A binder for this site on a HAD family phosphatase has to cover a mixed surface, where a helix runs into a loop and aliphatic side chains lie among charged ones and backbone carbonyls. The problem is to bury the nonpolar parts without stranding polar groups away from water.

Target sequence: MKFADLKGYIFDLDGTLLASTGLWYGIYRKALARFGIEMPDDYVAHVNHLDISRGTAYTAERFGLSCGAEGVAKVWREYAGDAYASAIEMTPHAKELLSALSARGKKLGIATALDEDLARACLTRHGVWELFPVFVSVGDVGKDKSAPDVYLTAAARLGLLPSECAVVEDGAVGAETAKKAGFFSAGVTDPYSGADPALMRRVCDRLESDLGGYLADFE

Starting minibinder: MRRRDDDDRLRRLFPDPADYAYIKFLFDNGIPDPEIFAAVLERLRDQGASEDELLAFAELFFRAFRR

Predicted starting complex, target first:
Amino acid sequence: MKFADLKGYIFDLDGTLLASTGLWYGIYRKALARFGIEMPDDYVAHVNHLDISRGTAYTAERFGLSCGAEGVAKVWREYAGDAYASAIEMTPHAKELLSALSARGKKLGIATALDEDLARACLTRHGVWELFPVFVSVGDVGKDKSAPDVYLTAAARLGLLPSECAVVEDGAVGAETAKKAGFFSAGVTDPYSGADPALMRRVCDRLESDLGGYLADFE
Amino acid sequence: MRRRDDDDRLRRLFPDPADYAYIKFLFDNGIPDPEIFAAVLERLRDQGASEDELLAFAELFFRAFRR
């Protein structure tokens, strides 16, 4: 089935709808620096796809931080809250694609590692929060994107089968999980934290350089 | 005992492993959505399901989610 013919579209946020992955790199660096730590080259790879709870726990454990996961989370929320409330932009053509889908009566959902309060603040500022009757975080389902639960829950809340939905993702783990679960796996590249394009091509049903490639299906 | 027979019937109705896994996920999590029920019937029809097979799914659906 072609992308444009589906009934539902389940979007990731960071790196997919939100141009935030470069800012998260900066947030991680600033937070670690506040604890006196120079960010290791491998750090982002370990935390990039974790929700805030799991990422902060990993960070506190890896660096032996006496403040624990809660202390790391407080610092992350300070920097992230400001960014999502006032600075983070939508990715190229994201708003146009959402508008085109909504105008055609398509059902829209979110499946994300991002906390709902941050997502709501950002998407409300861009005028698109109300387009998503369904929001599911990995925290809500208690499993990361290596399990299909966030995507299956989103489809169920939209009242749709996986075969009637696309999952739109910039990460290879989520894109592969969605494809194996029966979704159309719609990949998009992200310059800061996206997966290897060759890997994304292998795991996705389709890969575009930005959401404009999907928007073109609706001309 | 009857639950095992229901799982065997679901497997036969949904030979695609992803379809079966999703329907089982819904039943296991108690998500009886009328829109999903309608979508499943339409998919079964598109796959060539007989009226007996459609009725079999309807019986499974209502038994699983009836009080």

All structures and binding outcomes here come from prediction, not measurement. The site spans target Asp149 to Glu164, together with Lys107 on a strand. Every mutation is in the 67-residue binder, so residues numbered above 100 are the target's. Each mutant is compared with the parent sequence, the best design up to that point.

## Arg43 to Asn

Arg43, in binder helix 3, rests on target Leu161 and hydrogen-bonds to Ser163. In the Asn mutant, predicted recognition of the target is poorer, and Arg stays. No reliable pose emerges; Asn may be too short and polar to cover Leu161.

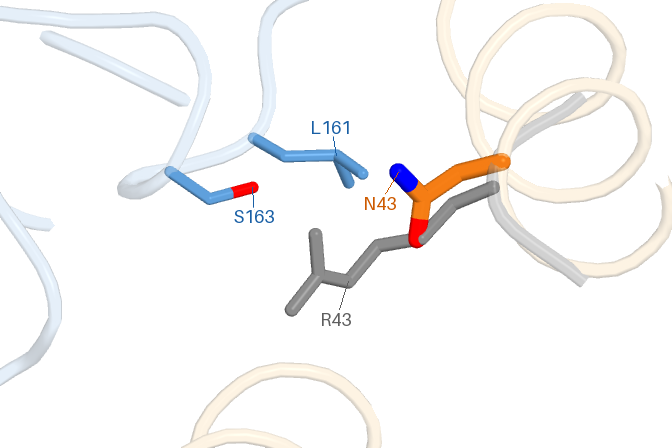
Arg43 to Asn, overlaid on the parent pose, with the old side chain gray, the new one orange, and target Leu161 and Ser163 blue. Here and below, any dashes link polar atoms that lie close in one sampled model; only those that persist from model to model count as bonds in the text.

## Positions 26, 31, 39 and 40

This mutant combines Leu26 to Ile, Ile31 to Trp, Ala39 to Arg and Val40 to Trp. Loop residue Ile31 lies against Ala156, which Leu26 in helix 2 grazes; in helix 3, Ala39 lies against Leu161, which Val40 grazes. The mutations leave the modelled hold about as it was and are not kept.

The pose shifts. Ile26 meets Ala156, Arg39 hydrogen-bonds to the Arg157 backbone, and Trp40 bonds to the Ala156 backbone while covering Gly159 to Leu161. Trp31 loses steady contact, and the Glu35 salt bridge to Lys107 gives way to one between Arg43 and Glu164. Gains and losses plausibly cancel.

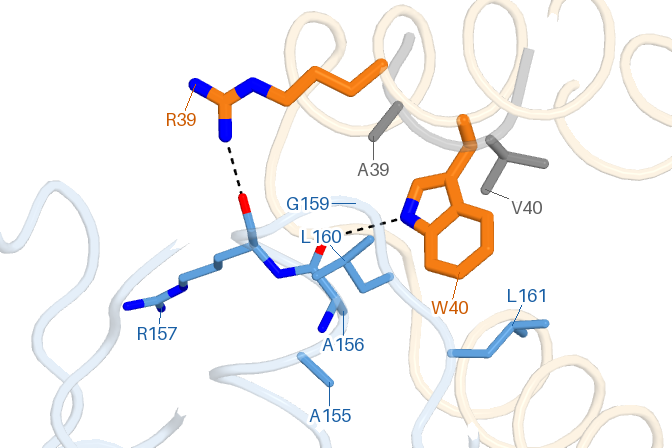
Val40 to Trp and Ala39 to Arg beside target Ala155 to Leu161, with the old binder overlaid on the new pose.

## Leu26 to Ala

Leu26 only brushes Ala156. After its mutation to Ala, the binder is predicted to hold on far more loosely than the parent sequence, which stands. The pose is uncertain, and so slight a contact does not explain the loss.

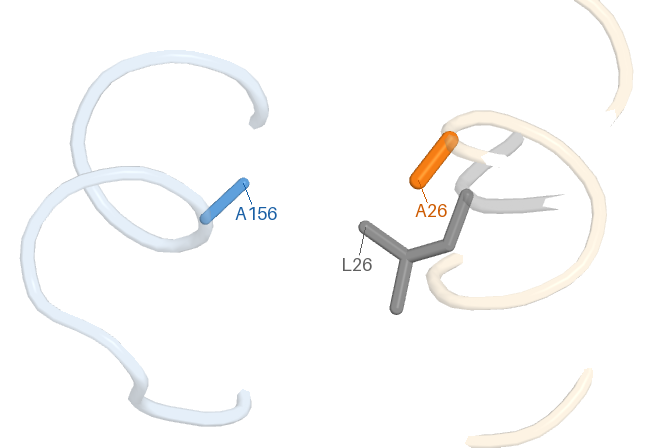
Leu26 to Ala beside target Ala156.

## Positions 22, 32, 36 and 63

The mutations are Tyr22 to Phe, Pro32 to Leu, Ile36 to Leu and Arg63 to Ala. Tyr22, in helix 2, sits among Leu152, Ala156, Leu161 and Pro162, hydrogen-bonding to the backbone of Ala156 and Leu160. Ile36, in helix 3, covers Ala156 and Gly159; Pro32 in the loop and Arg63 in helix 4 have no lasting target contact. Together the changes make predicted binding stronger, and all are carried forward.

Phe22 keeps the ring contacts, Leu36 adds Leu160, and the other two stay off the target. The hydroxyl appears dispensable, although no single mutation can take the credit.

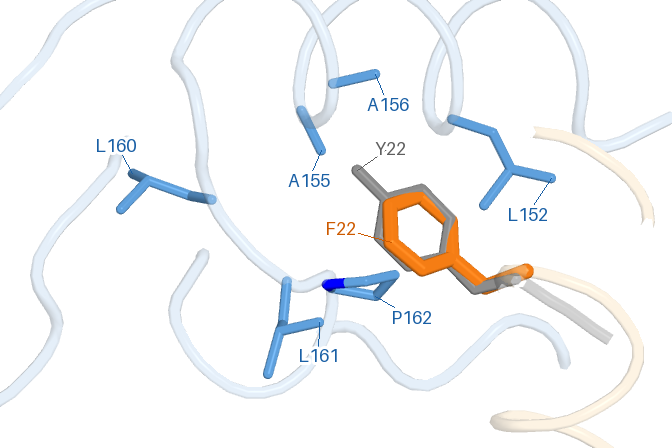
Tyr22 to Phe among target Leu152, Ala156, Leu160, Leu161 and Pro162.

## Positions 18, 22, 26 and 40

Ala18 to Gln, in helix 2, accompanies Phe22 to Ile, Leu26 to Phe and Val40 to Gln. Phe22 occupies its nonpolar patch, while Ala18 skims Lys180 to Gly182, Leu26 skims Ala156, and Val40 skims Leu161. In this mutant, computed recognition is far poorer, and the set is dropped. The binder cannot be placed reliably. Losing the broad aromatic face at 22 is one possible cause.

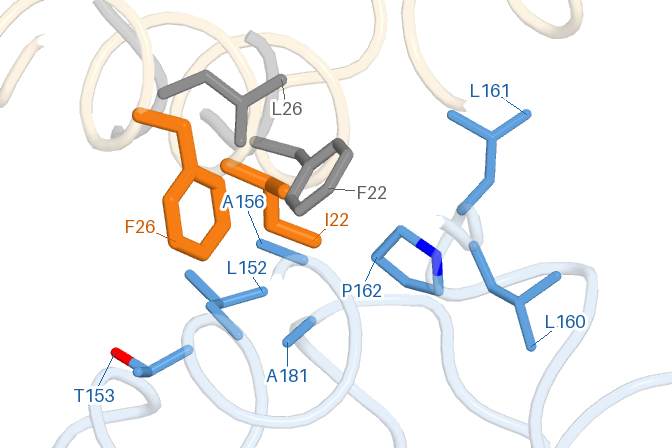
Phe22 to Ile and Leu26 to Phe, overlaid on the parent pose near target Leu152, Ala156, Leu161 and Pro162.

## Positions 33 and 43

Asp33 to Asn is paired with Arg43 to His. Loop residue Asp33 lightly touches Gly159, and Arg43 rests on Leu161. The pair leaves the predicted hold tighter and joins the parent sequence. His43 still covers Leu161, while Asn33 grazes Ala156 and Gly159. Contacts change little; removing charges may make burial cheaper, but the two effects are not separated.

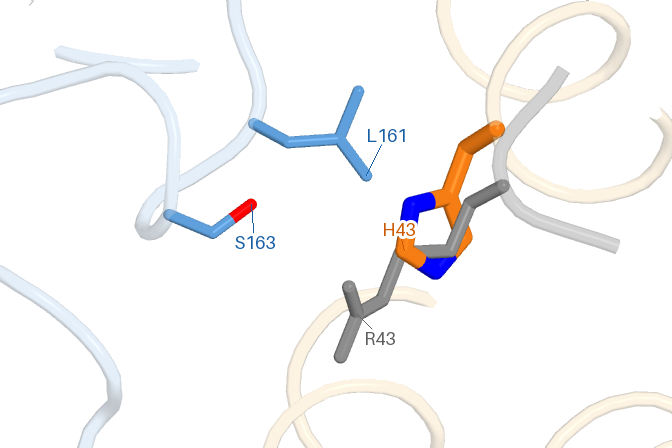
Arg43 to His beside target Leu161 and Ser163.

## Val40 to Ile

Val40 sits at the fringe of Leu161. After mutation to Ile, the binder is expected to hold on about as tightly as before, so Val remains. Ile40 makes the same marginal contact, suggesting that its extra carbon buries little.

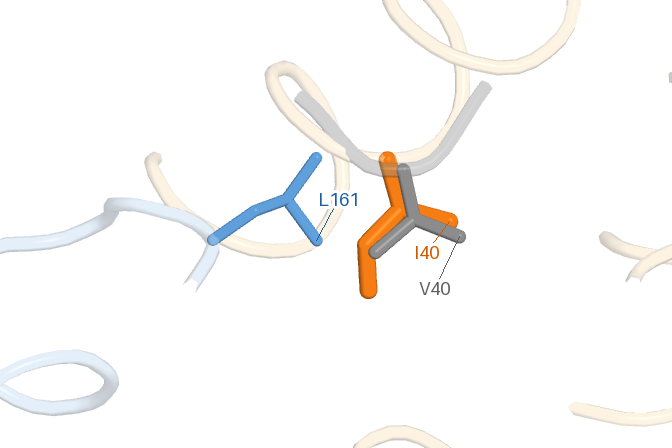
Val40 to Ile beside target Leu161.

## Positions 22, 31, 33 and 43

This mutant carries Phe22 to Glu, Ile31 to Leu, Asn33 to Phe and His43 to Asn. In the parent sequence, Phe22 fills its patch, Ile31 meets Ala156, Asn33 grazes Ala156 and Gly159, and His43 covers Leu161. The set makes modelled binding far weaker and is discarded. No dependable pose results. A carboxylate among nonpolar side chains is probably costly, and Asn43 was already unfavorable as a lone replacement for Arg.

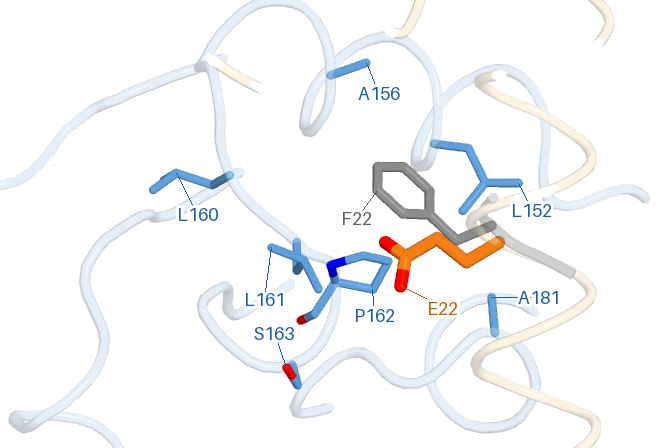
Phe22 to Glu, overlaid on the parent pose near target Leu152, Ala156, Leu161 and Pro162.

## Arg11 to Lys

Arg11, in helix 1, makes no consistent target contact. In the Lys mutant, predicted recognition is intact, and the parent sequence stands. Lys keeps the charge and also stays off the target, which likely explains the indifference.

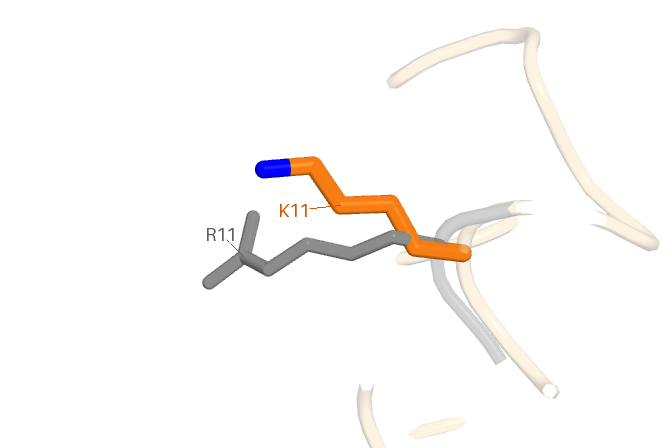
Arg11 to Lys, with no target residue near enough to draw.

## Positions 26 and 36

Leu26 to Glu comes with Leu36 to Thr. Leu26 brushes Ala156, while Leu36 covers Ala156, Gly159 and Leu160. The pair leaves the computed hold far looser and is not adopted. Without a trustworthy pose, the cause is conjecture: both mutations put polar groups where hydrocarbon faced Ala156.

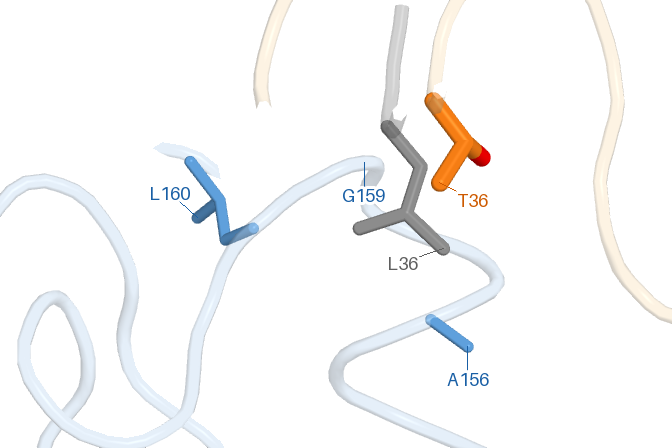
Leu36 to Thr beside target Ala156, Gly159 and Leu160.

## Positions 25, 31, 36 and 39

The mutations are Phe25 to Leu, Ile31 to Tyr, Leu36 to Ile and Ala39 to Phe. Phe25, in helix 2, lies across Asp149, Leu152 and Thr153. Ile31 and Leu36 share Ala156, and Ala39 skims Gly159, Leu161 and Glu164. After these changes, the binder is predicted to hold on far more loosely, and none is kept. Its placement is unresolved; the new rings may crowd the interface, or the lost ring may matter.

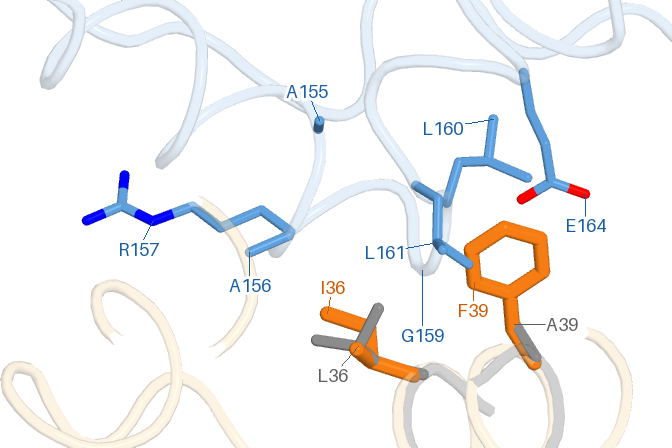
Ala39 to Phe and Leu36 to Ile, overlaid on the parent pose near target Ala156, Gly159, Leu161 and Glu164.

## Ala39 to Thr

Ala39 only just reaches Gly159, Leu161 and Glu164. Mutation to Thr makes predicted binding stronger and is carried forward. Thr39 hydrogen-bonds to the Gly159 backbone and presses against Leu161. With a hydroxyl and a methyl, it seems suited to a spot where accessible backbone adjoins a leucine.

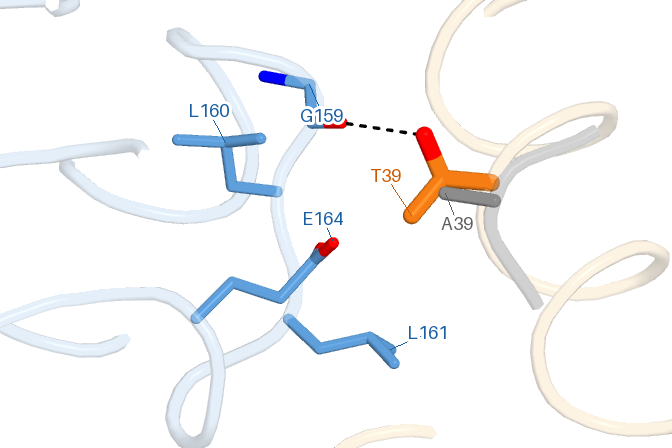
Ala39 to Thr beside target Gly159, Leu160, Leu161 and Glu164.

## Asp46 to Arg

Asp46, in helix 3, has no stable partner on the target. In the Arg mutant, modelled recognition is essentially unchanged, and Asp stays. Arg46 comes near the like charge of target Lys7, a repulsion that water may soften.

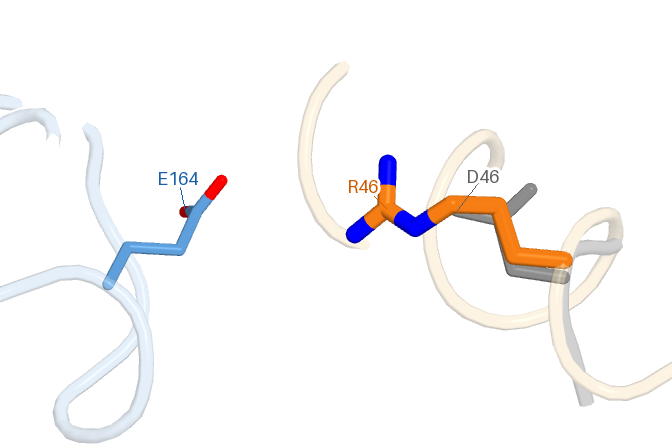
Asp46 to Arg near target Glu164.

## Leu26 to Ala in a changed parent sequence

Leu26 still only brushes Ala156. Mutation to Ala now leaves the predicted hold tighter and is retained. Ala26 remains marginal, but Phe22 gains Ala155 and Leu160, and Ile31 gains Thr153. A smaller side chain may let these neighbors settle closer. Since the same mutation fared far worse in the starting design, the benefit apparently depends on changes accepted in between.

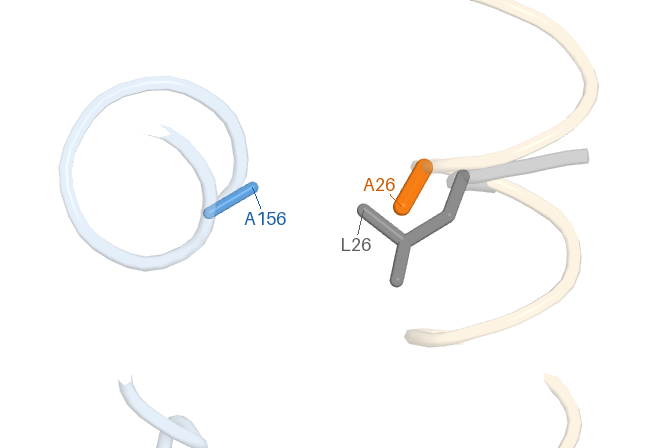
Leu26 to Ala next to target Ala156.

## Positions 33 and 39

Asn33 to Tyr is combined with Thr39 to Gln. Asn33 by now hydrogen-bonds to the Ala156 backbone, while Thr39 bonds to that of Gly159 and touches Leu161. The pair makes computed binding far weaker and is dropped. Tyr33 leans on Arg157 and Gln39 on Gly159, but both hydrogen bonds vanish, as does Ile31's contact with Arg157. The new packing probably cannot repay those losses.

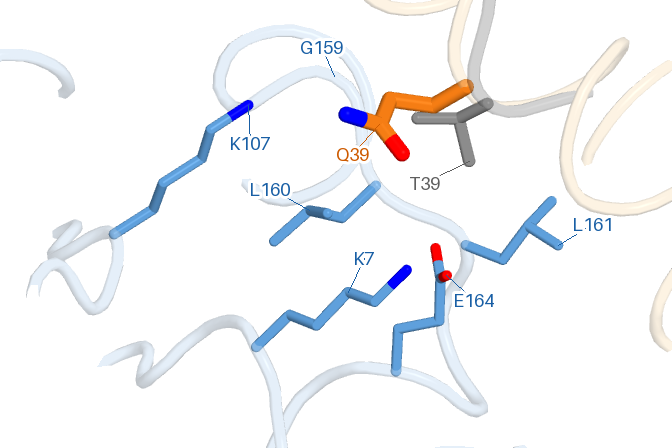
Thr39 to Gln near target Lys7, Lys107, Gly159, Leu161 and Glu164.

## Asn29 to Glu

Asn29, in helix 2, has no persistent target contact. After mutation to Glu, the binder is expected to hold on far more loosely, so Asn stays. No convincing pose is found, and the contacts offer no explanation.

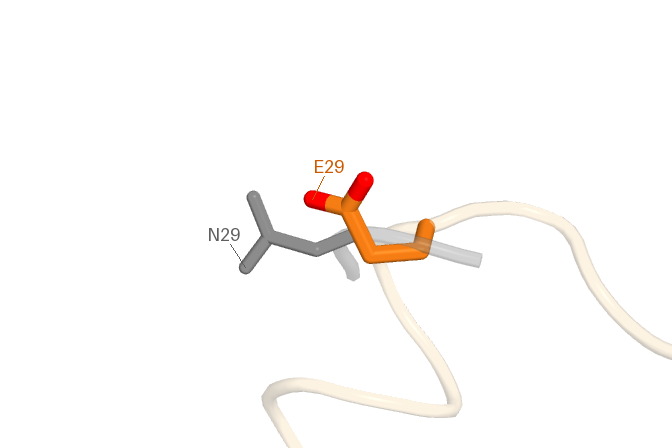
Asn29 to Glu, overlaid on the parent pose, with no target residue near enough to draw.

## What the predictions favor

The best design overall: MRRRDDDDRLRRLFPDPADYAFIKFAFDNGILNPELFATVLEHLRDQGASEDELLAFAELFFAAFRR

It differs from the start by Phe22, Ala26, Leu32, Asn33, Leu36, Thr39, His43 and Ala63. Its predicted binding is far stronger, and its interface is modelled with confidence.

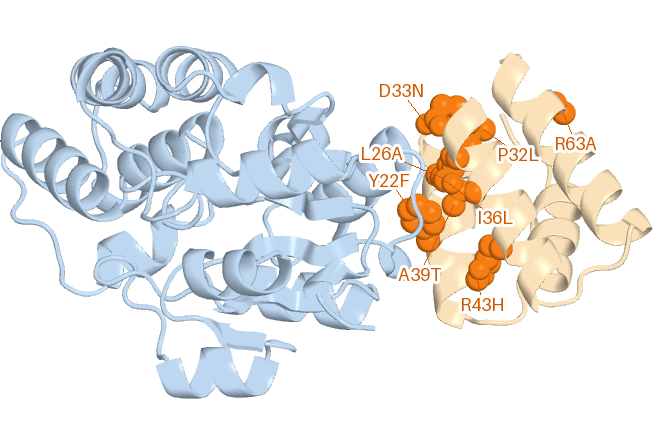
The final complex, with the target pale blue, the binder pale orange and side chains that differ from the start as orange spheres.

The predictions favor a nonpolar center: Phe22 among target Leu152, Ala155, Ala156 and Leu160 to Pro162, with Phe25 and Ile31 along the target helix and Leu36 over Gly159. Around it, they favor compact polar side chains that reach backbone, Asn33 at Ala156 and Thr39 at Gly159. His43 covers Leu161, and Glu35 pairs with Lys107. Only Thr39 and Ala26 are individually shown to improve predicted binding, and Ala26 only in the later background.

The predictions argue against Asn43 and Glu29. Less certainly, because these changes came in groups, they also disfavor losing the rings at 22 or 25, placing charged or small polar residues at 22, 26 or 36, and trading the backbone hydrogen bonds at 33 and 39 for bulk.